Student: The target is a bacterial HIT domain-containing protein: MDVVTIFEKIIKKEIPAEIVFENHNVLAFKDISPQASTHVLFIHKEKSTNINEMIEKNPTQISDIFKAIKEFTELEGIDQHGFRVVTNCGARAGQSVFYTHFHLLSGESFGNFGRA

The starting minibinder is: MKLKDMNLTQFRLWVYSNDATGPGLEEVFTDEEKQAWVDLAEKMSADEANALMDKLLEEKWKEIMQ

Predicted starting complex, target first:
């Protein structure tokens, strides 16, 4: 069985998603039912299963992701209000799909999400 | 959007885009079911674990739509 993750299908534009940022290496799209005023997922176009694998394969991917986050948050004024970046590594930590992704969270829902 | 209004692709995307950061996994699975998946996923390849979760979500989606 060839398993192509839903995130790979979004990169290929085979499944619709609300894309809010895209450059050569990174794609960002809105969560379908956001937890916060802003909940955006950032994924690298080069596949890895979790952040540790991403770093092992090519640590430049981390720079690509955080440069994209910086650009997006500055464009949207989100940097003025603060934001949280979360990535889950492993099923026990709550990672539900093994394609490395970063949650960008901003807005009043931080209080509802609990303590950092 | 409400859970009952989601097609299967939307339902899967909702769970995957929330992980443990939001209500997806915790609203869909009991603690026991989630632990069972975690235990299996730790012994599988990433491809196998992704396929298993896709299947589990389809089963849950069918239950919710009934």
């Amino acid at each position: 069985m060839d398993v192509v993750t839903i995130f790979e299908k979004i990169i290929k534009k085979e499944i619709p998603a609300e894309i809010v940022f895209e450059n050569h290496n990174v794609l960002a799209f809105k969560d379908i039912s956001p937890q916060a005023s802003t909940h955006v997922l950032f994924i690298h176009k080069e596949k890895s299963t979790n952040i540790n694998e991403m770093i092992e394969k090519n640590p430049t991917q981390i720079s690509d992701i955080f440069k994209a986050i910086k650009e997006f948050t500055e464009l949207e004024g989100i940097d003025q209000h603060g934001f949280r970046v979360v990535t889950n590594c492993g099923a026990r930590a709550g990672q539900s799909v093994f394609y490395t992704h970063f949650h960008l969270l901003s807005g009043e829902s931080f209080g509802n999400f609990g303590r950092a | 959007m409400k859970l009952k209004d989601m097609n299967l692709t939307q339902f899967r995307l909702w769970v995957y885009s929330n992980d443990a950061t939001g209500p997806g996994l915790e609203e869909v699975f009991t603690d026991e079911e989630k632990q069972a998946w975690v235990d299996l996923a730790e012994k599988m390849s990433a491809d196998e674990a992704n396929a298993l979760m896709d299947k589990l979500l389809e089963e849950k989606w069918k239950e919710i739509m009934q």

Tutor: All structures and outcomes here come from computation, not from experimental measurement.

Student: What does S17T do in the binder's first helix?

Tutor: It leaves predicted binding about unchanged, so the baseline keeps serine. Threonine still lies against the target's D31 and L41 and keeps its backbone hydrogen bonds to H39 and H103. Serine's hydrogen bond to D31 disappears, apparently at little cost.

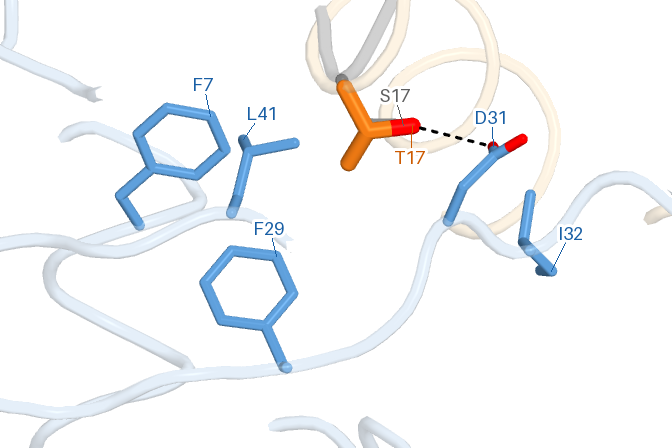
S17T near target D31 and L41, with the old side chain gray, the new one orange and target residues blue. The close-ups each come from a single predicted structure, whose polar contacts are dashed; the description keeps to bonds found in a majority of the models.

Student: And W14F, in the same helix?

Tutor: It is computed to be neutral and is not kept. Tryptophan touches the target's I32 and S33, while the smaller phenylalanine reaches only S33, suggesting that this contact with I32 is dispensable.

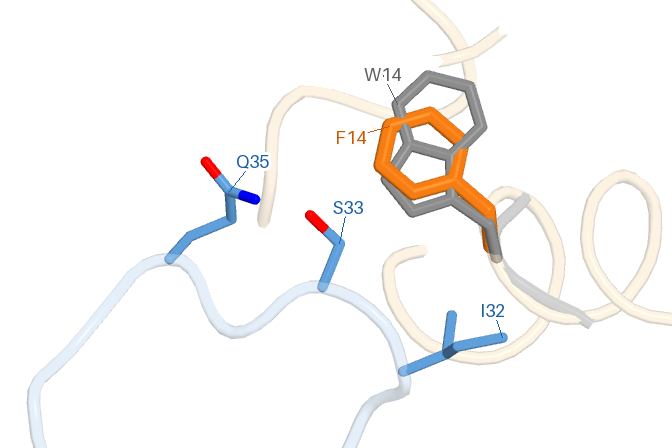
W14F beside target I32, S33 and Q35.

Student: What about E42D, in the third helix?

Tutor: It comes out ahead in the prediction and becomes the baseline. Either acid forms a salt bridge with the target's R92, but the binder's loop shifts: D19 bonds to target N88 through its backbone instead of its side chain, and A20 meets target V86. The shorter acid may seat the binder differently, though the contacts offer no clear explanation.

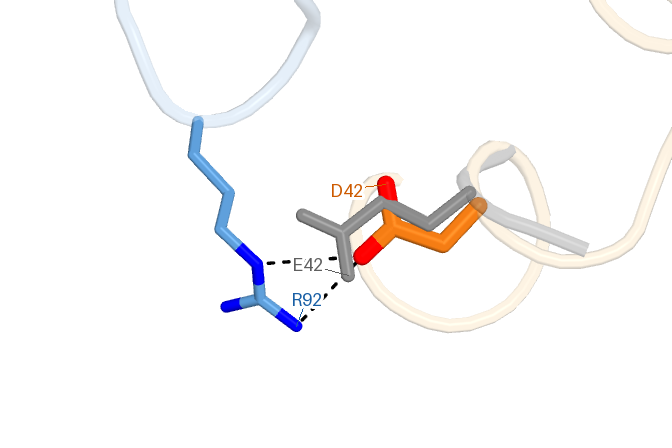
E42D with target R92.

Student: How does L13H fare in the first helix?

Tutor: It scores below the baseline, so leucine stays. Leucine rests on the target's I10 and F29, and histidine on I6 and I10. This patch is hydrophobic and probably suits a polar ring less well.

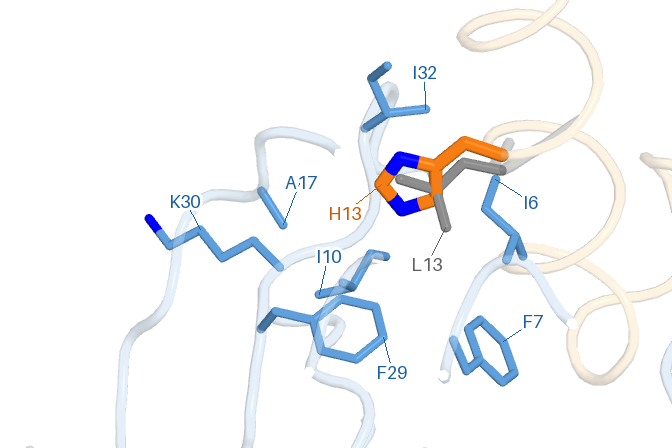
L13H among target I6, F7, I10 and F29.

Student: Suppose we combine D19E, A20G, Q35E and N50Q.

Tutor: The set is predicted to impair binding and is dropped. E35 adds a salt bridge with the target's R92, and Q50 spreads onto target V3, T5 and V97. In the binder's loop, however, E19 lacks aspartate's hydrogen bonds to target N88 and H103, and G20 gives up alanine's packing on V86 and H103. The loop losses may outweigh the gains, but no mutation is isolated.

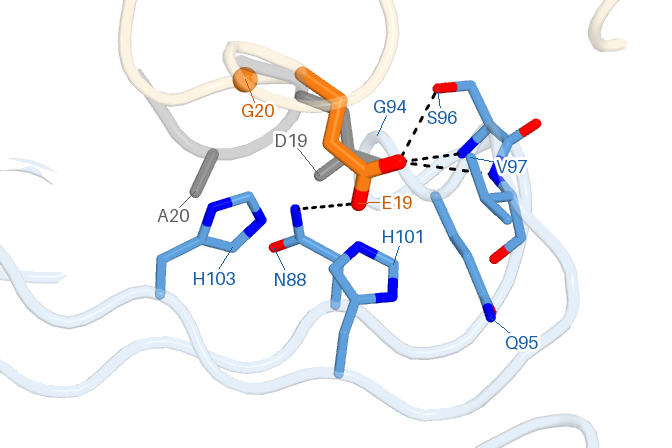
D19E and A20G near target N88, S96, H101 and H103.

Student: What about R12I, L13I, D42Y and A46L together?

Tutor: They score far below the baseline and are discarded, with no reliable binding pose to inspect. Tyrosine cannot form D42's salt bridge with the target's R92, and leucine might crowd the spot where A46 meets target T49 and F98. Both are only possibilities.

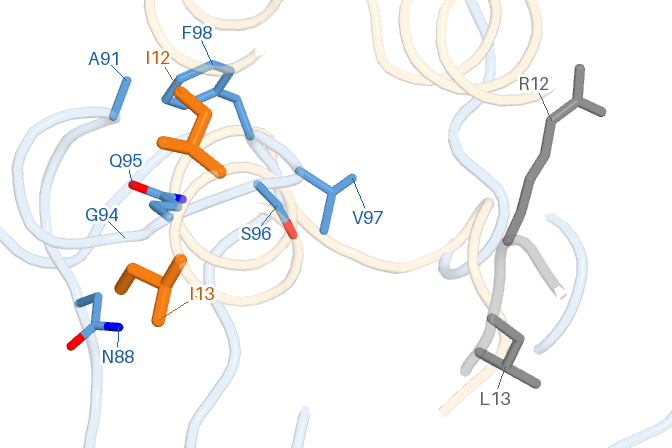
L13I and R12I laid onto the baseline's pose, with target N88, A91, S96 and F98.

Student: And P23K, in the second helix?

Tutor: It is computed to be favorable and is carried forward. Proline only grazes the target's Q35, and lysine has no lasting target contact. Elsewhere, binder M6 reaches target I32, and binder A20 gains backbone hydrogen bonds to N88 and H103 while leaving V86. The benefit looks indirect, perhaps because removing a rigid proline lets the preceding loop settle.

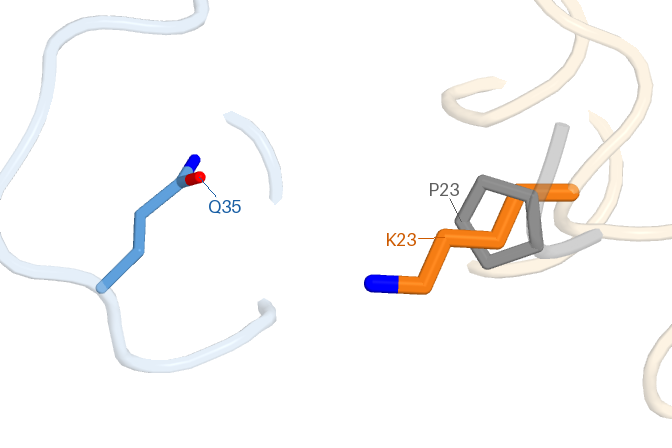
P23K near target Q35.

Student: What does S17T do on this baseline?

Tutor: Again the prediction is about level, and serine stays. Threonine packs against the target's D31 as well as L41, but lacks the backbone hydrogen bond to H39. The changes may offset each other.

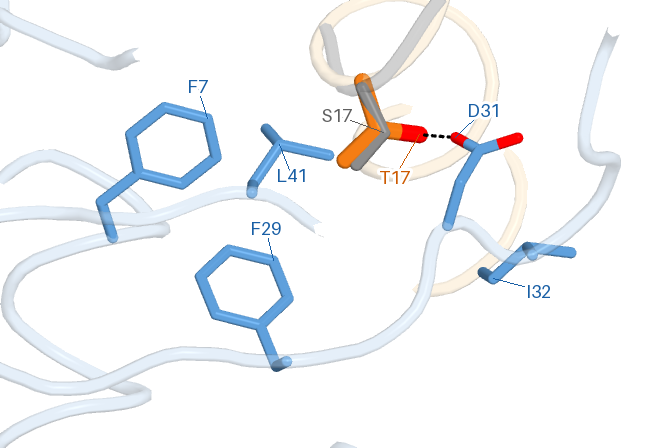
S17T with target F29, D31 and L41.

Student: How about T9V, A20N, N50L and A51L?

Tutor: This variant comes out far behind in the prediction and is dropped, its placement on the target being uncertain. Leucine cannot make N50's side-chain hydrogen bond to the backbone of target F98, and asparagine may fit poorly where A20 lies against target H103. The cause could be any of the mutations.

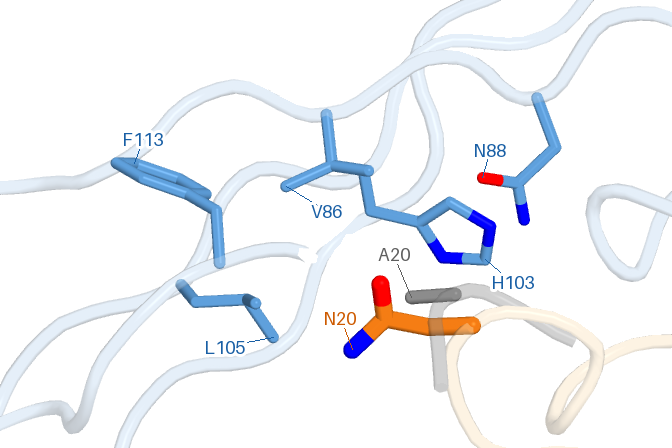
A20N near target V86, N88 and H103.

Student: And Q10L, L13I, A20V and T21I?

Tutor: They are computed to be strongly unfavorable, give no dependable pose and are not kept. Binder L13 fits against the target's I6, F7, I10 and F29, while binder A20 bonds through its backbone to N88 and H103. Side chains that branch near the backbone might disturb either site, though their separate effects are unknown.

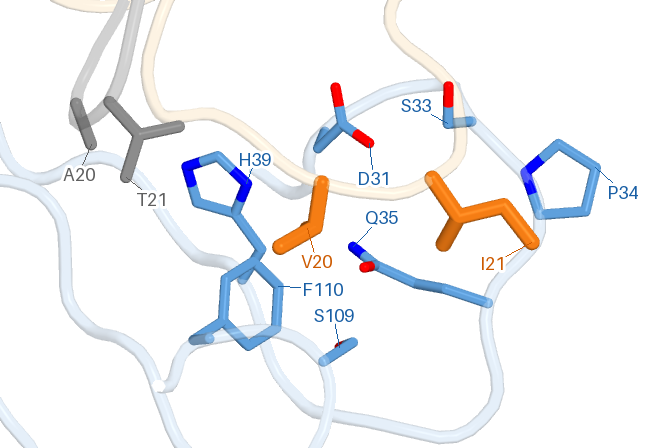
A20V and T21I laid onto the baseline's pose, with target D31, S33, Q35 and H39.

Student: What happens with V38I, in the third helix?

Tutor: Predicted binding holds steady, and valine remains. Both side chains sit against the target's A91 and R92, so the extra carbon finds no new partner.

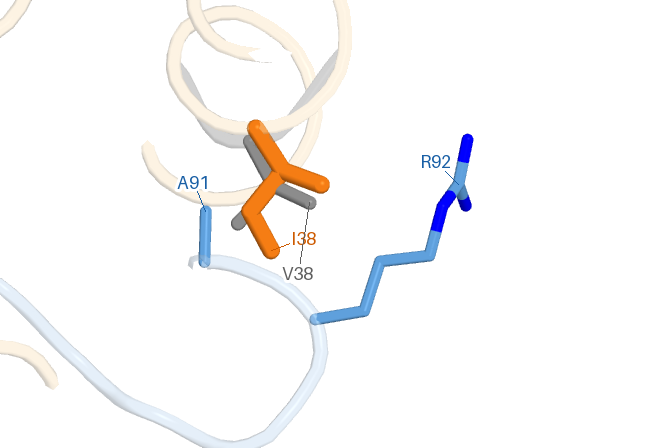
V38I beside target A91 and R92.

Student: What about D19E alone?

Tutor: It is predicted to impair binding, so aspartate stays. Glutamate still hydrogen-bonds to the target's N88, S96, H101 and H103, but its neighbors suffer: binder N18 loses its bond to target D31, and binder A20 its backbone bonds to N88 and H103. The longer side chain probably displaces the loop.

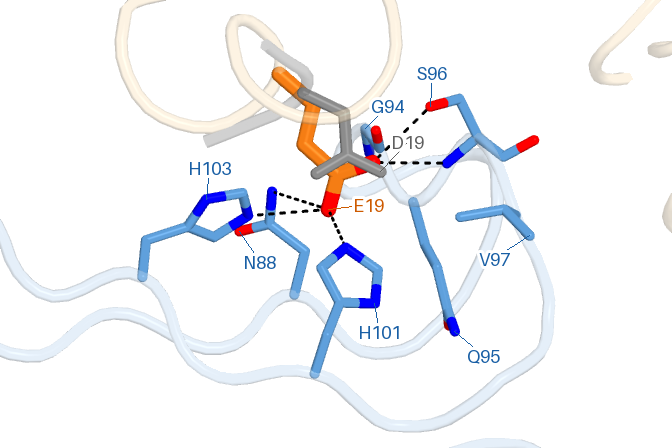
D19E among target N88, S96, H101 and H103.

Student: And D39F, in the third helix?

Tutor: It scores level with the baseline and is not adopted. Aspartate's salt bridge with the target's R92 goes, and phenylalanine finds no stable contact. Binder D42 still pairs with R92, which may be enough.

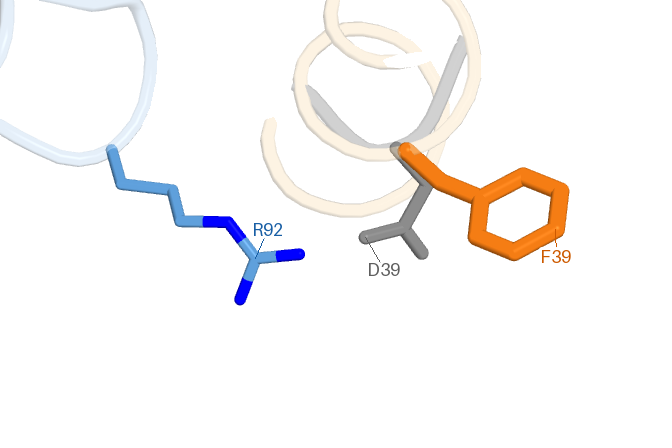
D39F near target R92.

Student: What do W14F, S17Y, L25M and D42E do together?

Tutor: They are predicted to improve binding, and all enter the baseline. Where serine packs only on the target's L41, Y17 covers K30, D31, H39 and L41 and hydrogen-bonds to the backbone of D31 and H39. Binder F14 leaves target I32, M25 keeps leucine's contact with S96, and the restored E42 keeps the bridge to R92. Tyrosine, with its broad ring and polar tip, is a plausible source of the gain, but it is not tested alone.

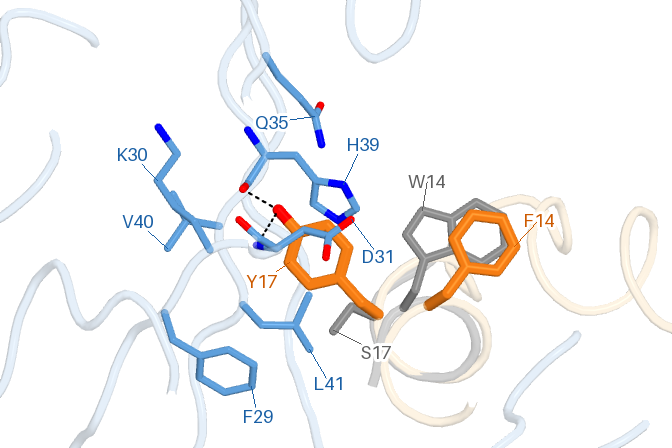
S17Y and W14F with target K30, D31, H39 and L41.

Student: How about V15F, Y17A, A20G and N50Q?

Tutor: The combination is predicted to impair binding severely and is set aside, with no trustworthy pose. Alanine cannot fill Y17's place along the target's K30, D31, H39 and L41, and glycine may loosen the loop at target H103. The blame cannot be apportioned.

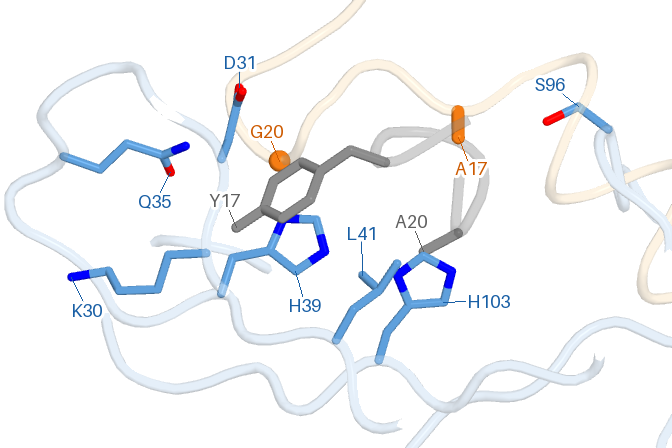
Y17A and A20G laid onto the baseline's pose, with target D31, H39, L41 and H103.

Student: And W37D, in the third helix?

Tutor: It scores far below the baseline, and tryptophan stays. W37 lies across the target's A91, S96 and F98, whereas the variant cannot be docked with confidence. A small charged group presumably cannot replace that broad nonpolar surface, and may also unsettle the binder's fold.

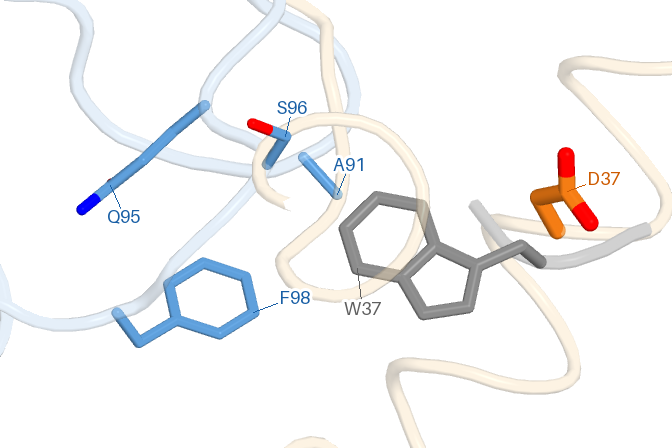
W37D laid onto the baseline's pose, with target A91, S96 and F98.

Student: What about L13R, Y17M, D19G and E42P?

Tutor: They fall far behind in the prediction and are not retained. Binder R13 leaves the target's I10 and reaches toward P16, A17 and I32. Binder M17 keeps much of tyrosine's packing but loses its bond to the backbone of target D31. G19 forfeits the hydrogen bonds to target S96, H101 and H103, and neither P42 nor D39 bridges to target R92. These losses probably add up.

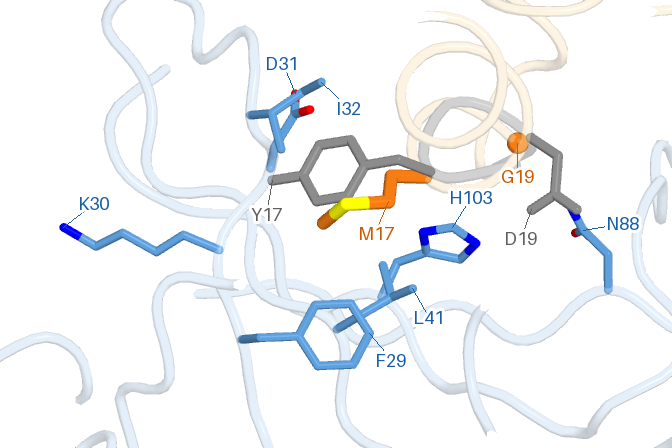
Y17M and D19G with target D31, L41, N88 and H103.

Student: How does Y16T do in the first helix?

Tutor: It is computed to be highly unfavorable, so tyrosine remains. The ring spans the target's I6, F7, S96 and V97. Threonine gains a backbone hydrogen bond to S96 but no longer reaches I6 or F7, and binder L13 loses target I10. The new bond seems a poor trade for that hydrophobic packing.

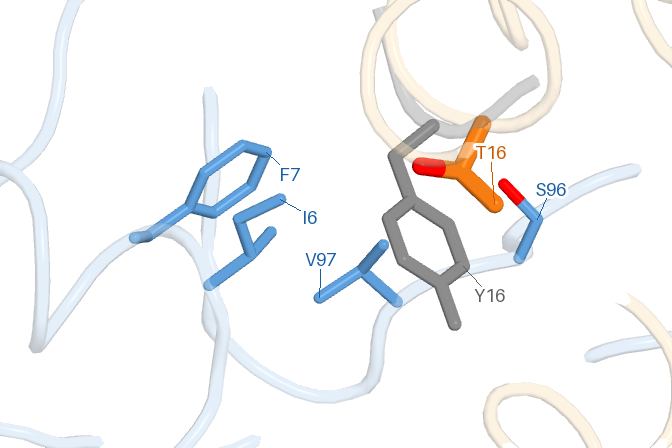
Y16T among target I6, F7, S96 and V97.

Student: And E42K?

Tutor: It comes out behind in the prediction, and glutamate is kept. Lysine makes no persistent target contact, and the salt bridges to the target's R92 vanish from both this position and binder D39. Repulsion between positive charges is a likely reason.

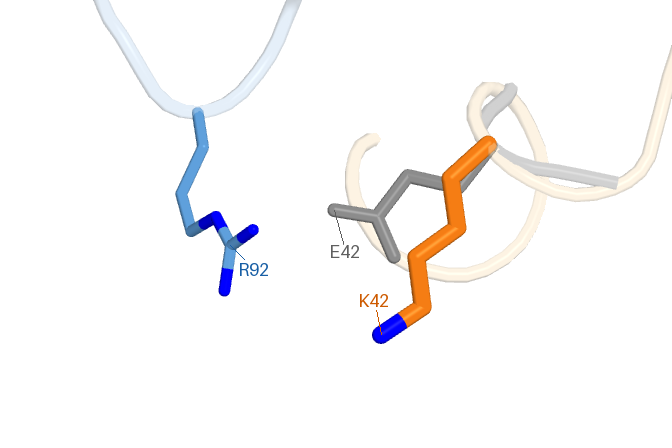
E42K near target R92.

Student: Which design is best overall?

Tutor: The one carrying W14F, S17Y, P23K and L25M, with position 42 back at glutamate. It scores far above the start, and its modelled interface is confident. Its sequence is: MKLKDMNLTQFRLFVYYNDATGKGMEEVFTDEEKQAWVDLAEKMSADEANALMDKLLEEKWKEIMQ

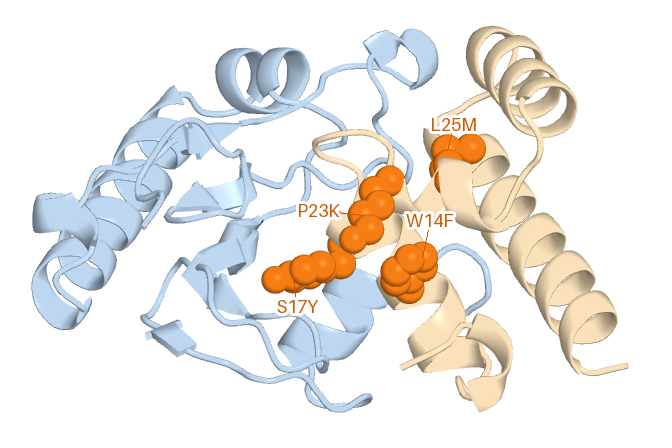
The final complex, with the target pale blue, the binder pale orange and side chains that differ from the start as orange spheres.

Student: What does this target want from a binder?

Tutor: The predictions favor large aromatics at binder positions 16 and 37: tyrosine against the target's I6, F7 and V97, and tryptophan against A91 and F98. Nonpolar leucine suits position 13, beside target I6 and I10. Aspartate at 19 is preferred for the polar site formed by target N88, S96, H101 and H103, with A20 adding backbone bonds. Position 42 favors an acid facing target R92. Tyrosine at 17 and asparagine at 50 both bond to the target's backbone in the best model, though neither is tested in isolation.

Positions 14, 38 and 39 tolerate the single mutations tried, and 23 does better with lysine than proline. The predictions argue against small polar replacements at 16 or 37, histidine at 13, a longer acid at 19 and a positive charge at 42.